# Side-chain swaps in a minibinder against a DUF5611 protein

The starting design is a helical, 64-residue minibinder that rests mainly its first and third helices against a DUF5611 domain-containing protein.

Target sequence: MVRDYPVKRNFKTDLETLLSKCRTYDPEANARDGHIFMSVPGLKRIEIYAEGKKIFVTTETDTGYREPEKTVKIYNALIEDLTGYSAKERKKMLTK

Starting design: QNRMTLLERFVARYRKFQDAGKLSADSPEFRAFMKEVAEAVRKGLGDDDEIDDFYDVFSDPAQQ

Structure prediction before any mutation:
């Protein structure tokens, strides 16, 4: 499933900037054809690309990983670092 | 006093499905659980804003 997240006005969405941030979570994160591929504990595959002021994220869950609450925290932190919006701010944007 | 957040309750239920080998679209019970999570997201339930991220991370196995 592809999900999209808005990016704060002052955050850069160029591939090099996004990849540098991703590498703080997965030092082996790499880019191919403008898309970033990485993994974290609990998500065996994450694919990320930017278009306009949004990032688009696809994930594949590692159903064998035993600490799913850590996966959620890592994912939350990753998306905040890439976009500048916390989960709370993202939730506020979607609900009215 | 022990108060579990909605996220903590969802994580605990996810682990039960994991232990039972039911983290897949083939499990009607797991599909029903993930529909419950989707409903909670849609309704903006819980004080823990990470419910949306929980859904984003763990909905994939239910959608095969």
């Amino acid at each position: 499933m592809v999900r999209d997240y808005p990016v704060k006005r002052n955050f850069k969405t160029d591939l090099e900037t996004l990849l540098s941030k991703c590498r703080t979570y997965d030092p082996e994160a790499n880019a191919r054809d403008g898309h970033i591929f990485m993994s974290v504990p609990g998500l065996k595959r994450i694919e990320i690309y930017a278009e306009g002021k949004k990032i688009f994220v696809t994930t594949e869950t590692d159903t064998g990983y035993r600490e799913p609450e850590k996966t959620v925290k890592i994912y939350n932190a990753l998306i905040e670092d890439l976009t500048g919006y916390s989960a709370k701010e993202r939730k506020k944007m979607l609900t009215k | 006093q022990n108060r579990m957040t909605l996220l903590e309750r969802f994580v605990a239920r996810y682990r039960k499905f994991q232990d039972a080998g039911k983290l897949s679209a083939d499990s009607p019970e797991f599909r029903a659980f993930m529909k419950e999570v989707a409903e909670a997201v849609r309704k903006g339930l819980g004080d823990d804003d990470e419910i949306d991220d929980f859904y984003d991370v763990f909905s994939d196995p239910a959608q095969q």

On binder helix 3, Phe54, Val57 and Phe58 cover a nonpolar patch around target Pro68, Val72 and Tyr75, while Asp52, Asp53 and Asp56 pair with target Lys91, Arg90 and Arg3. Helix 1 meets the target from Thr63 to Glu69. All structures and binding effects here are computed, not measured.

## L23Y + D52L + D53V

Q: What follows from a loop tyrosine and two nonpolar replacements for helix 3 acids?

A: Predicted affinity hardly changes, so the starting design remains the running best. Tyr23 still touches target Thr63. The salt bridges to target Lys91 and Arg90 disappear, perhaps offset by Leu52 reaching target Leu94 and Val53 reaching target Val72.

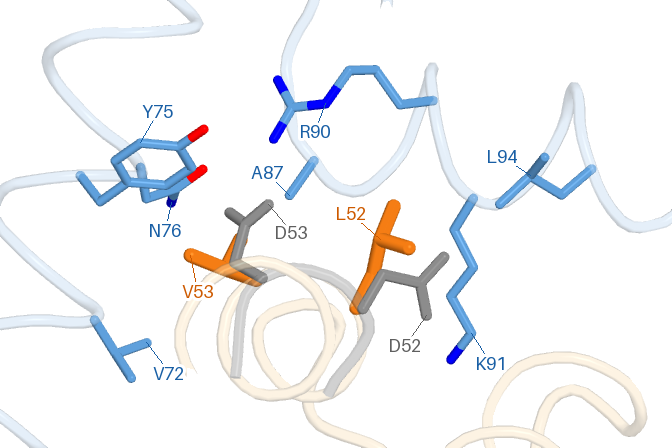
D53V and D52L near target Val72, Arg90 and Lys91, with old side chains gray, new ones orange and target residues blue. These views use one predicted model apiece and draw its polar contacts as dashes; the text goes by what most predictions agree on, which may be fewer bonds.

## D49R + D56N

Q: How does the binder fare with arginine and asparagine replacing two aspartates?

A: The calculation disfavors this variant. Loop residue Arg49 keeps target Lys88 but loses Ala87. Asn56 hydrogen-bonds to target Arg3 and Tyr5 but cannot form the salt bridge. A more positive binder may suit this basic surface poorly.

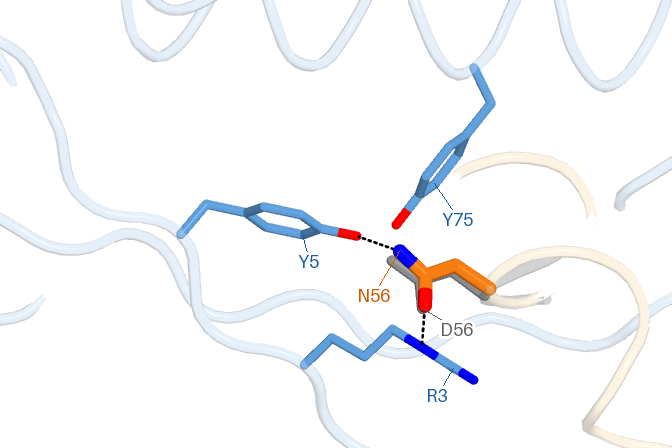
D56N beside target Arg3 and Tyr5.

## E50L + D52P

Q: What do leucine and proline do early in helix 3?

A: They are expected to enhance affinity, and this variant becomes the running best. Leu50 keeps target Val72 and adds Asn76. Pro52 trades a salt bridge for packing against target Lys91 and Leu94, while the binder backbone at Gly46 and Asp48 gains hydrogen bonds to that lysine. Proline may steady the loop, though neither swap is tested alone.

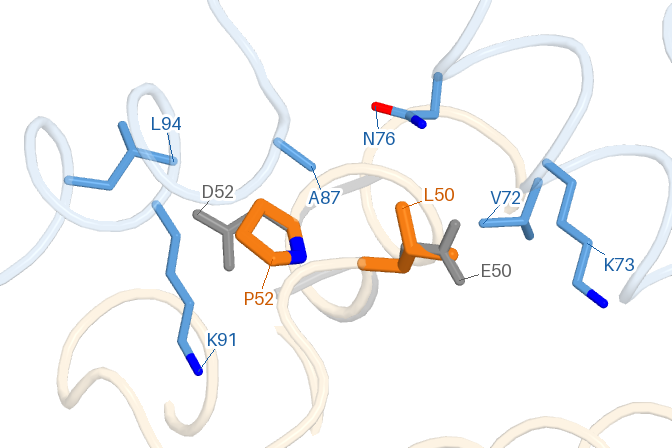
E50L and D52P near target Val72, Asn76, Lys91 and Leu94.

## D49N + D56P

Q: What about a proline later in helix 3, with asparagine in the loop?

A: A large loss of affinity is predicted. The binder shifts: Asn49 leaves target Ala87 and Lys88 for Asn76, and Pro56 leaves target Arg3 and Tyr5 for Thr59. Proline cannot reproduce aspartate's polar bonds and may distort the helix.

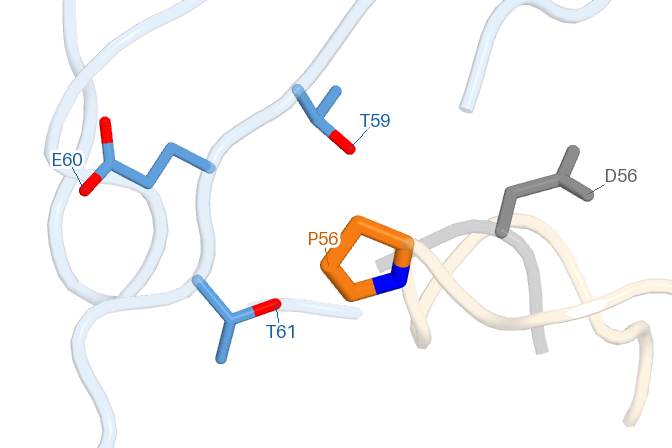
D56P near target Thr59 and Thr61, with the old binder overlaid on the new pose.

## D19N + L45I + S59R

Q: How does removing an acid and adding a base play out, alongside a loop isoleucine?

A: The variant is disfavored by the calculation. Asn19 loses the salt bridge to target Arg66, and Ile45 loses a faint contact with target Lys91. Where Ser59 hydrogen-bonded to target Arg3, Arg59 brings a like charge that probably repels it.

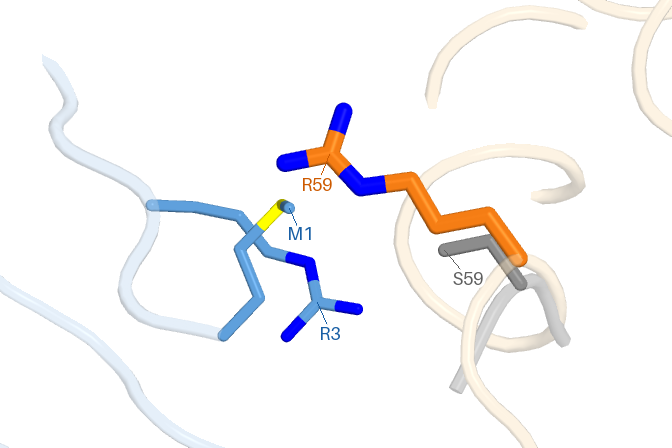
S59R beside target Met1 and Arg3.

## V11P + L50K

Q: What happens with proline in helix 1 and lysine in helix 3?

A: Expected affinity drops sharply. Val11 touched target Glu69, and Leu50 touched target Val72 and Asn76, but the variant cannot be placed reliably. Helix disruption and extra positive charge near target Lys73 are both plausible causes.

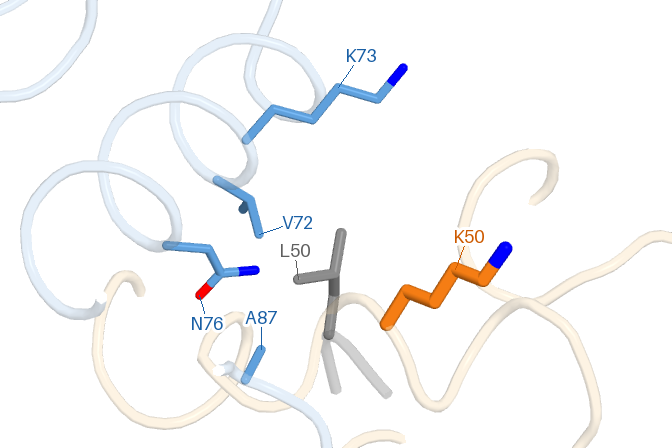
L50K with target Val72, Lys73 and Asn76.

## Y14F + G46W

Q: What comes of dropping a helix 1 hydroxyl and giving the loop a tryptophan?

A: The calculation strongly disfavors the pair. Phe14 still rests on target Pro68, but binder positions 46 and 48 lose their backbone bonds to target Lys91. The bulky tryptophan may reshape the loop, although the missing hydroxyl could also matter.

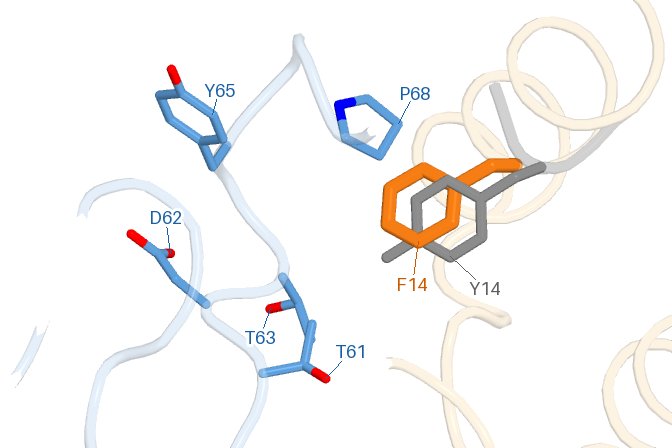
Y14F near target Thr63, Tyr65 and Pro68.

## A38G + D48S + P61L

Q: How do a helix 2 glycine, a loop serine and a leucine late in helix 3 fare?

A: The calculation favors them, making this the running best. Position 38 stays off the interface, Ser48 loses the backbone bond to target Lys91, and Leu61 meets target Thr61 and Thr63 as proline did. These contacts do not explain the gain.

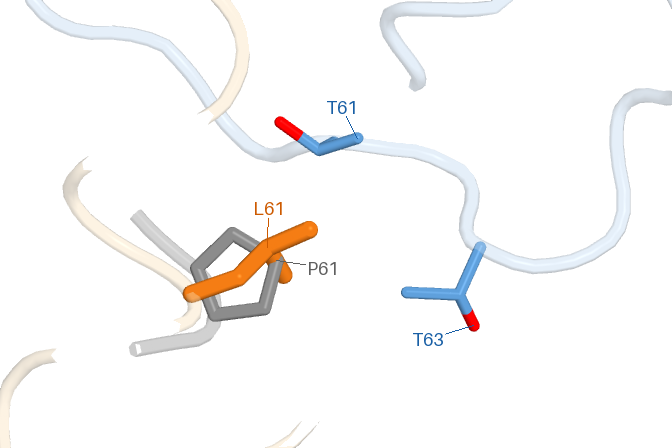
P61L beside target Thr61 and Thr63.

## L23P + L45Y + G46A

Q: What is the effect of three loop swaps together?

A: They are expected to reduce affinity. Pro23 keeps target Thr63, Ala46 keeps the backbone bond to target Lys91, and Tyr45 loses only a glancing contact with that lysine. Binder Phe58 slips off target Val72, so the cost may be indirect.

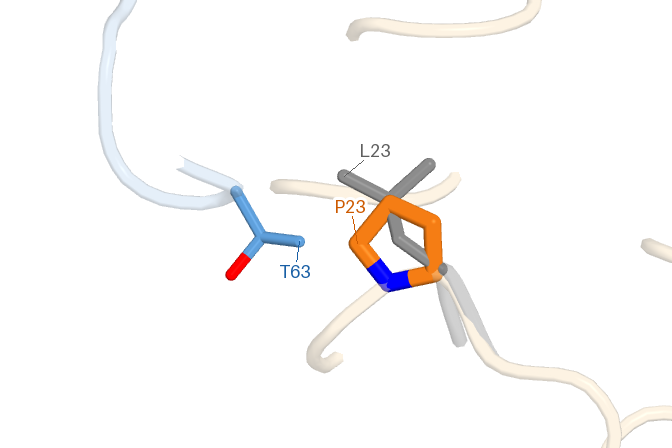
L23P beside target Thr63.

## R15L + L50F

Q: What do leucine on helix 1 and phenylalanine on helix 3 bring?

A: Predicted affinity falls steeply. Leu15 retains target Pro68, and Phe50 extends from target Asn76 to Val72 and Lys73, while binder Asp49 loses target Ala87. The contacts leave so large a drop unexplained.

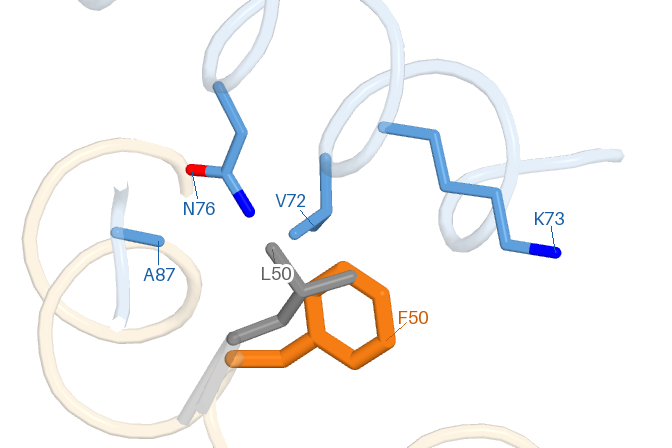
L50F near target Val72, Lys73 and Asn76.

## Q18R + F54Y + L61T

Q: How does the interface respond to a new charge and two hydroxyls?

A: The variant is heavily disfavored by the calculation, with no dependable binding arrangement. Gln18 had hydrogen-bonded to target Arg66 and the backbone of Thr63 and Tyr65, a role arginine may fill poorly. The other swaps add polarity where Phe54 met target Val72 and Leu61 met target Thr61 and Thr63.

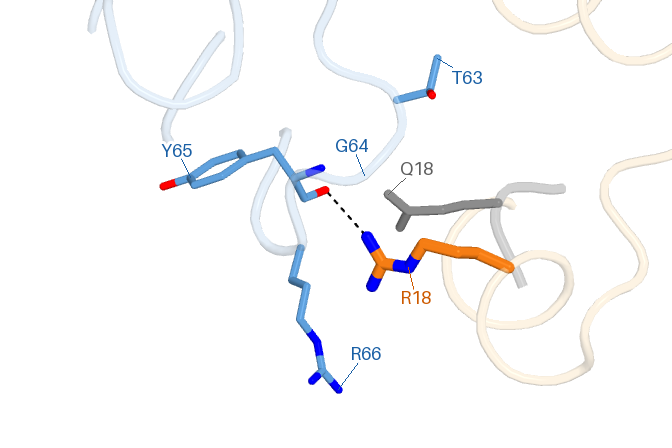
Q18R with target Thr63, Tyr65 and Arg66.

## V11T + F58L

Q: What if a helix 1 valine turns polar and helix 3 gives up a ring?

A: Affinity is expected to decline. Thr11 only grazes target Pro68 and Glu69. Phe58 spanned target Thr61, Pro68 and Val72, whereas Leu58 just brushes the first, suggesting that leucine underfills this patch.

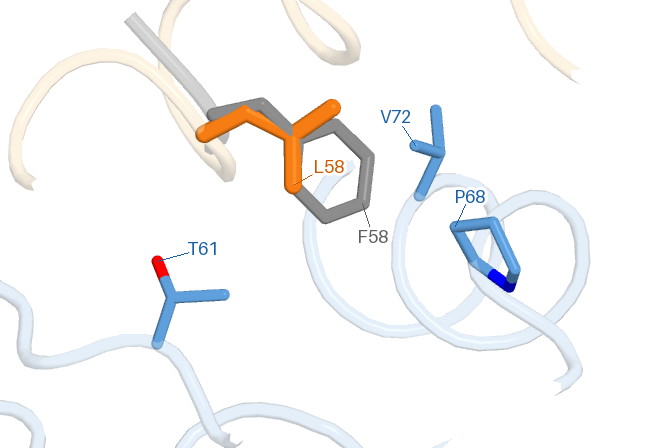
F58L near target Thr61, Pro68 and Val72.

## P52Q + D56N

Q: How do two amides perform on helix 3?

A: The calculation disfavors them. Gln52 keeps target Lys91 but loses Leu94, and the backbone bond to that lysine moves from binder Gly46 to Val41. Asn56 keeps hydrogen bonds to target Arg3 and Tyr5 without the salt bridge. Either swap could contribute.

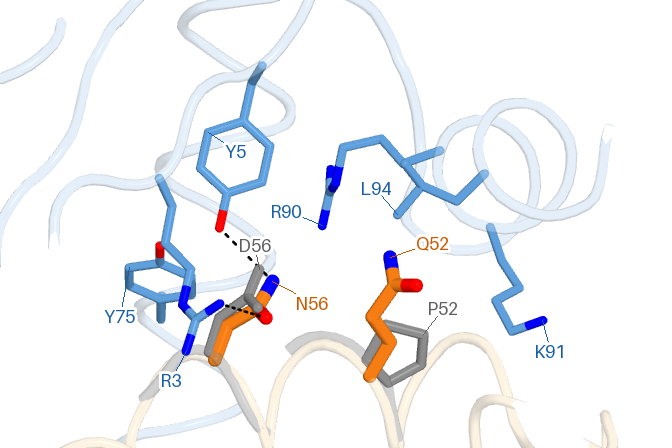
D56N and P52Q near target Arg3, Tyr5, Lys91 and Leu94.

## R42M + F58L + L61F

Q: What if phenylalanine and leucine trade places, with methionine added on helix 2?

A: Much weaker binding is predicted, and the binder's placement becomes uncertain. Arg42 had no stable target contact. A ring at binder position 61 may be unable to replace Phe58 against target Pro68 and Val72.

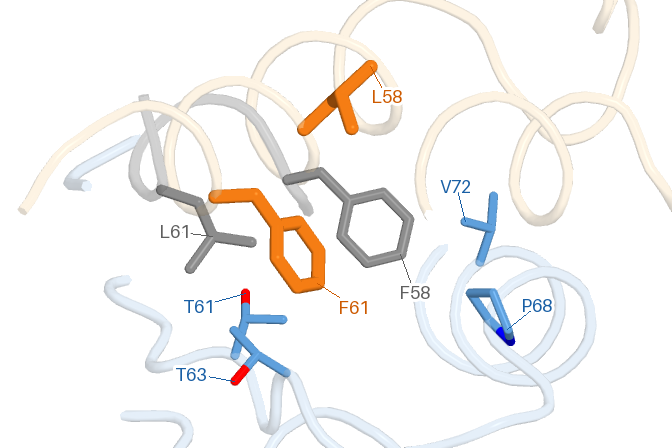
L61F and F58L with target Thr61, Thr63, Pro68 and Val72.

## S48D + V57I

Q: What results from restoring a loop aspartate and enlarging a helix 3 valine?

A: The calculation shows no clear preference, and the running best stands. Asp48, like serine, only skims target Lys91. Ile57 keeps the backbone bond to target Thr61 and adds target Thr71 and Val72, but binder Phe58 loses the latter, so packing may simply be redistributed.

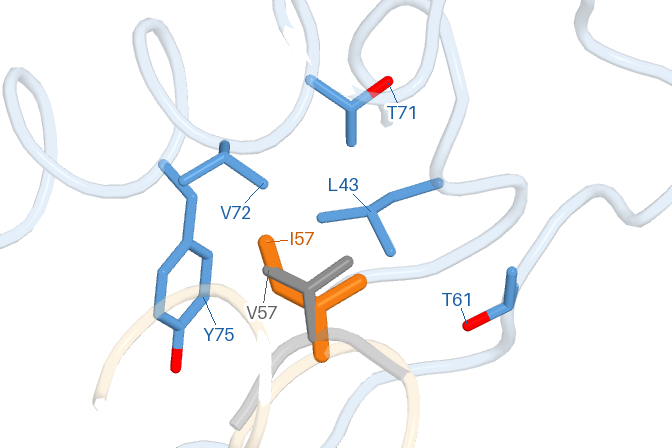
V57I among target Thr61, Thr71, Val72 and Tyr75.

## R15F + D19S + D53F

Q: What happens when three charged interface residues become neutral?

A: The swaps are expected to reduce affinity greatly. Phe15 stays on target Pro68, but Ser19 loses the salt bridge to target Arg66. Phe53 leaves target Tyr75, Asn76 and Arg90, only grazing Arg3 and Thr61. Losing both charge pairs without replacement packing may be the cause.

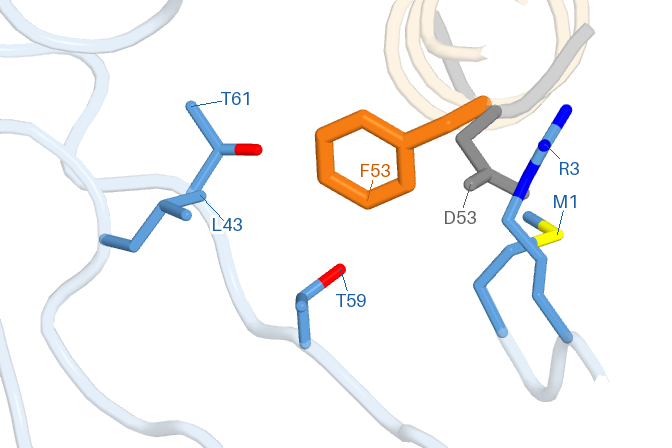
D53F near target Arg3 and Thr61, with the old binder overlaid on the new pose.

## L23I + L50F + V57M

Q: How do larger nonpolar residues on helix 3 fare with a loop isoleucine?

A: This combination is disfavored by the calculation. Ile23 keeps target Thr63, while Phe50 and Met57 spread onto target Val72. The backbone bond from position 57 moves from target Thr61 to Thr59. Binder Phe54 loses target Val72 and Phe58 loses target Pro68, which suggests crowding.

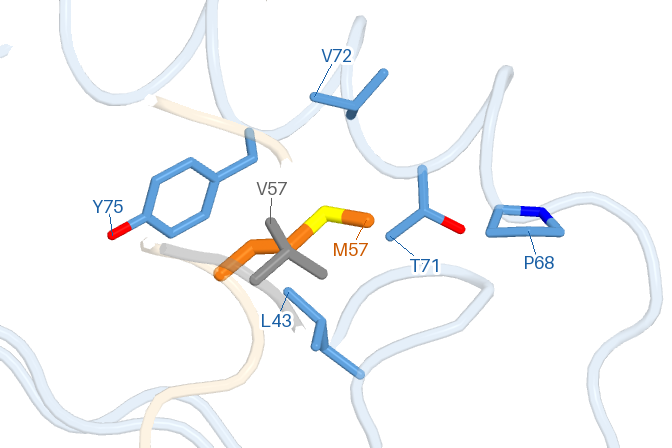
V57M among target Pro68, Thr71, Val72 and Tyr75.

## V11I + K43F + D56N

Q: What does Asn56 do alongside nonpolar swaps on helices 1 and 2?

A: Expected affinity is about level, and the swaps are not kept. Ile11 adds target Pro68 to Glu69, and binder position 43 remains off the interface. Asn56 again lacks the salt bridge to target Arg3, a loss the extra packing may offset.

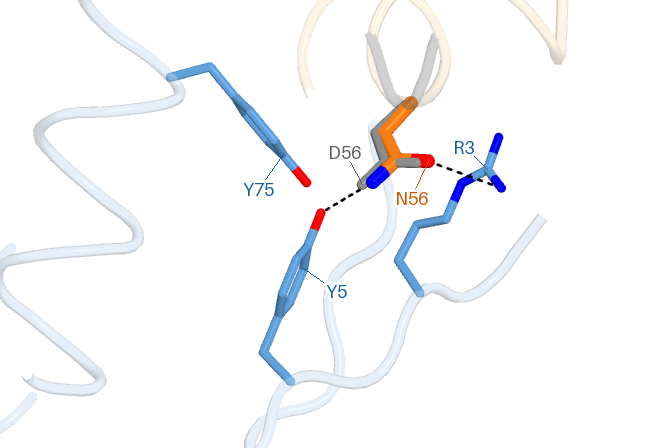
D56N near target Arg3, Tyr5 and Tyr75.

## Y14N + L61I

Q: What follows from a small amide on helix 1 and isoleucine late in helix 3?

A: The calculation strongly disfavors this variant and yields no trustworthy complex. Asn14 removes the ring that lay on target Pro68, and Ile61 may fit target Thr61 and Thr63 differently from leucine. Their effects cannot be separated.

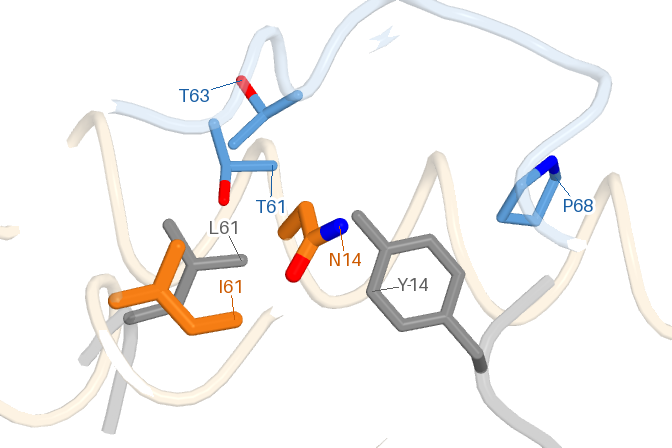
L61I and Y14N with target Thr61, Thr63 and Pro68.

## The final design and what the target wants

The overall best carries E50L + D52P and A38G + D48S + P61L. Its interface is confidently modelled, and it is strongly favored over the start.

Final sequence: QNRMTLLERFVARYRKFQDAGKLSADSPEFRAFMKEVGEAVRKGLGDSDLIPDFYDVFSDLAQQ

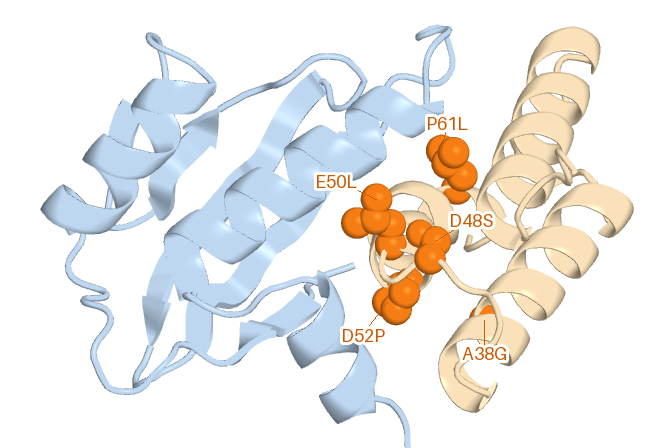
The final complex, with the target pale blue, the binder pale orange and side chains that differ from the start as orange spheres.

The predictions favor a nonpolar core on helix 3: Phe54, valine or isoleucine at 57, and Phe58 over target Pro68, Val72 and Tyr75. Leu50, Pro52 and Leu61 flank it, though each arrives with other swaps. Binder Asp19, Asp53 and Asp56 match target Arg66, Arg90 and Arg3, with the latter two acids replaceable in some combinations. Helix 1 is favored with a ring at 14 and hydrogen-bonding Gln18, and the loop with Gly46 bonding to target Lys91.

The disfavored variants suggest avoiding positive charge near the target's basic residues, proline at binder positions 11 or 56, bulky rings at 46 or 50, and a smaller side chain at 58.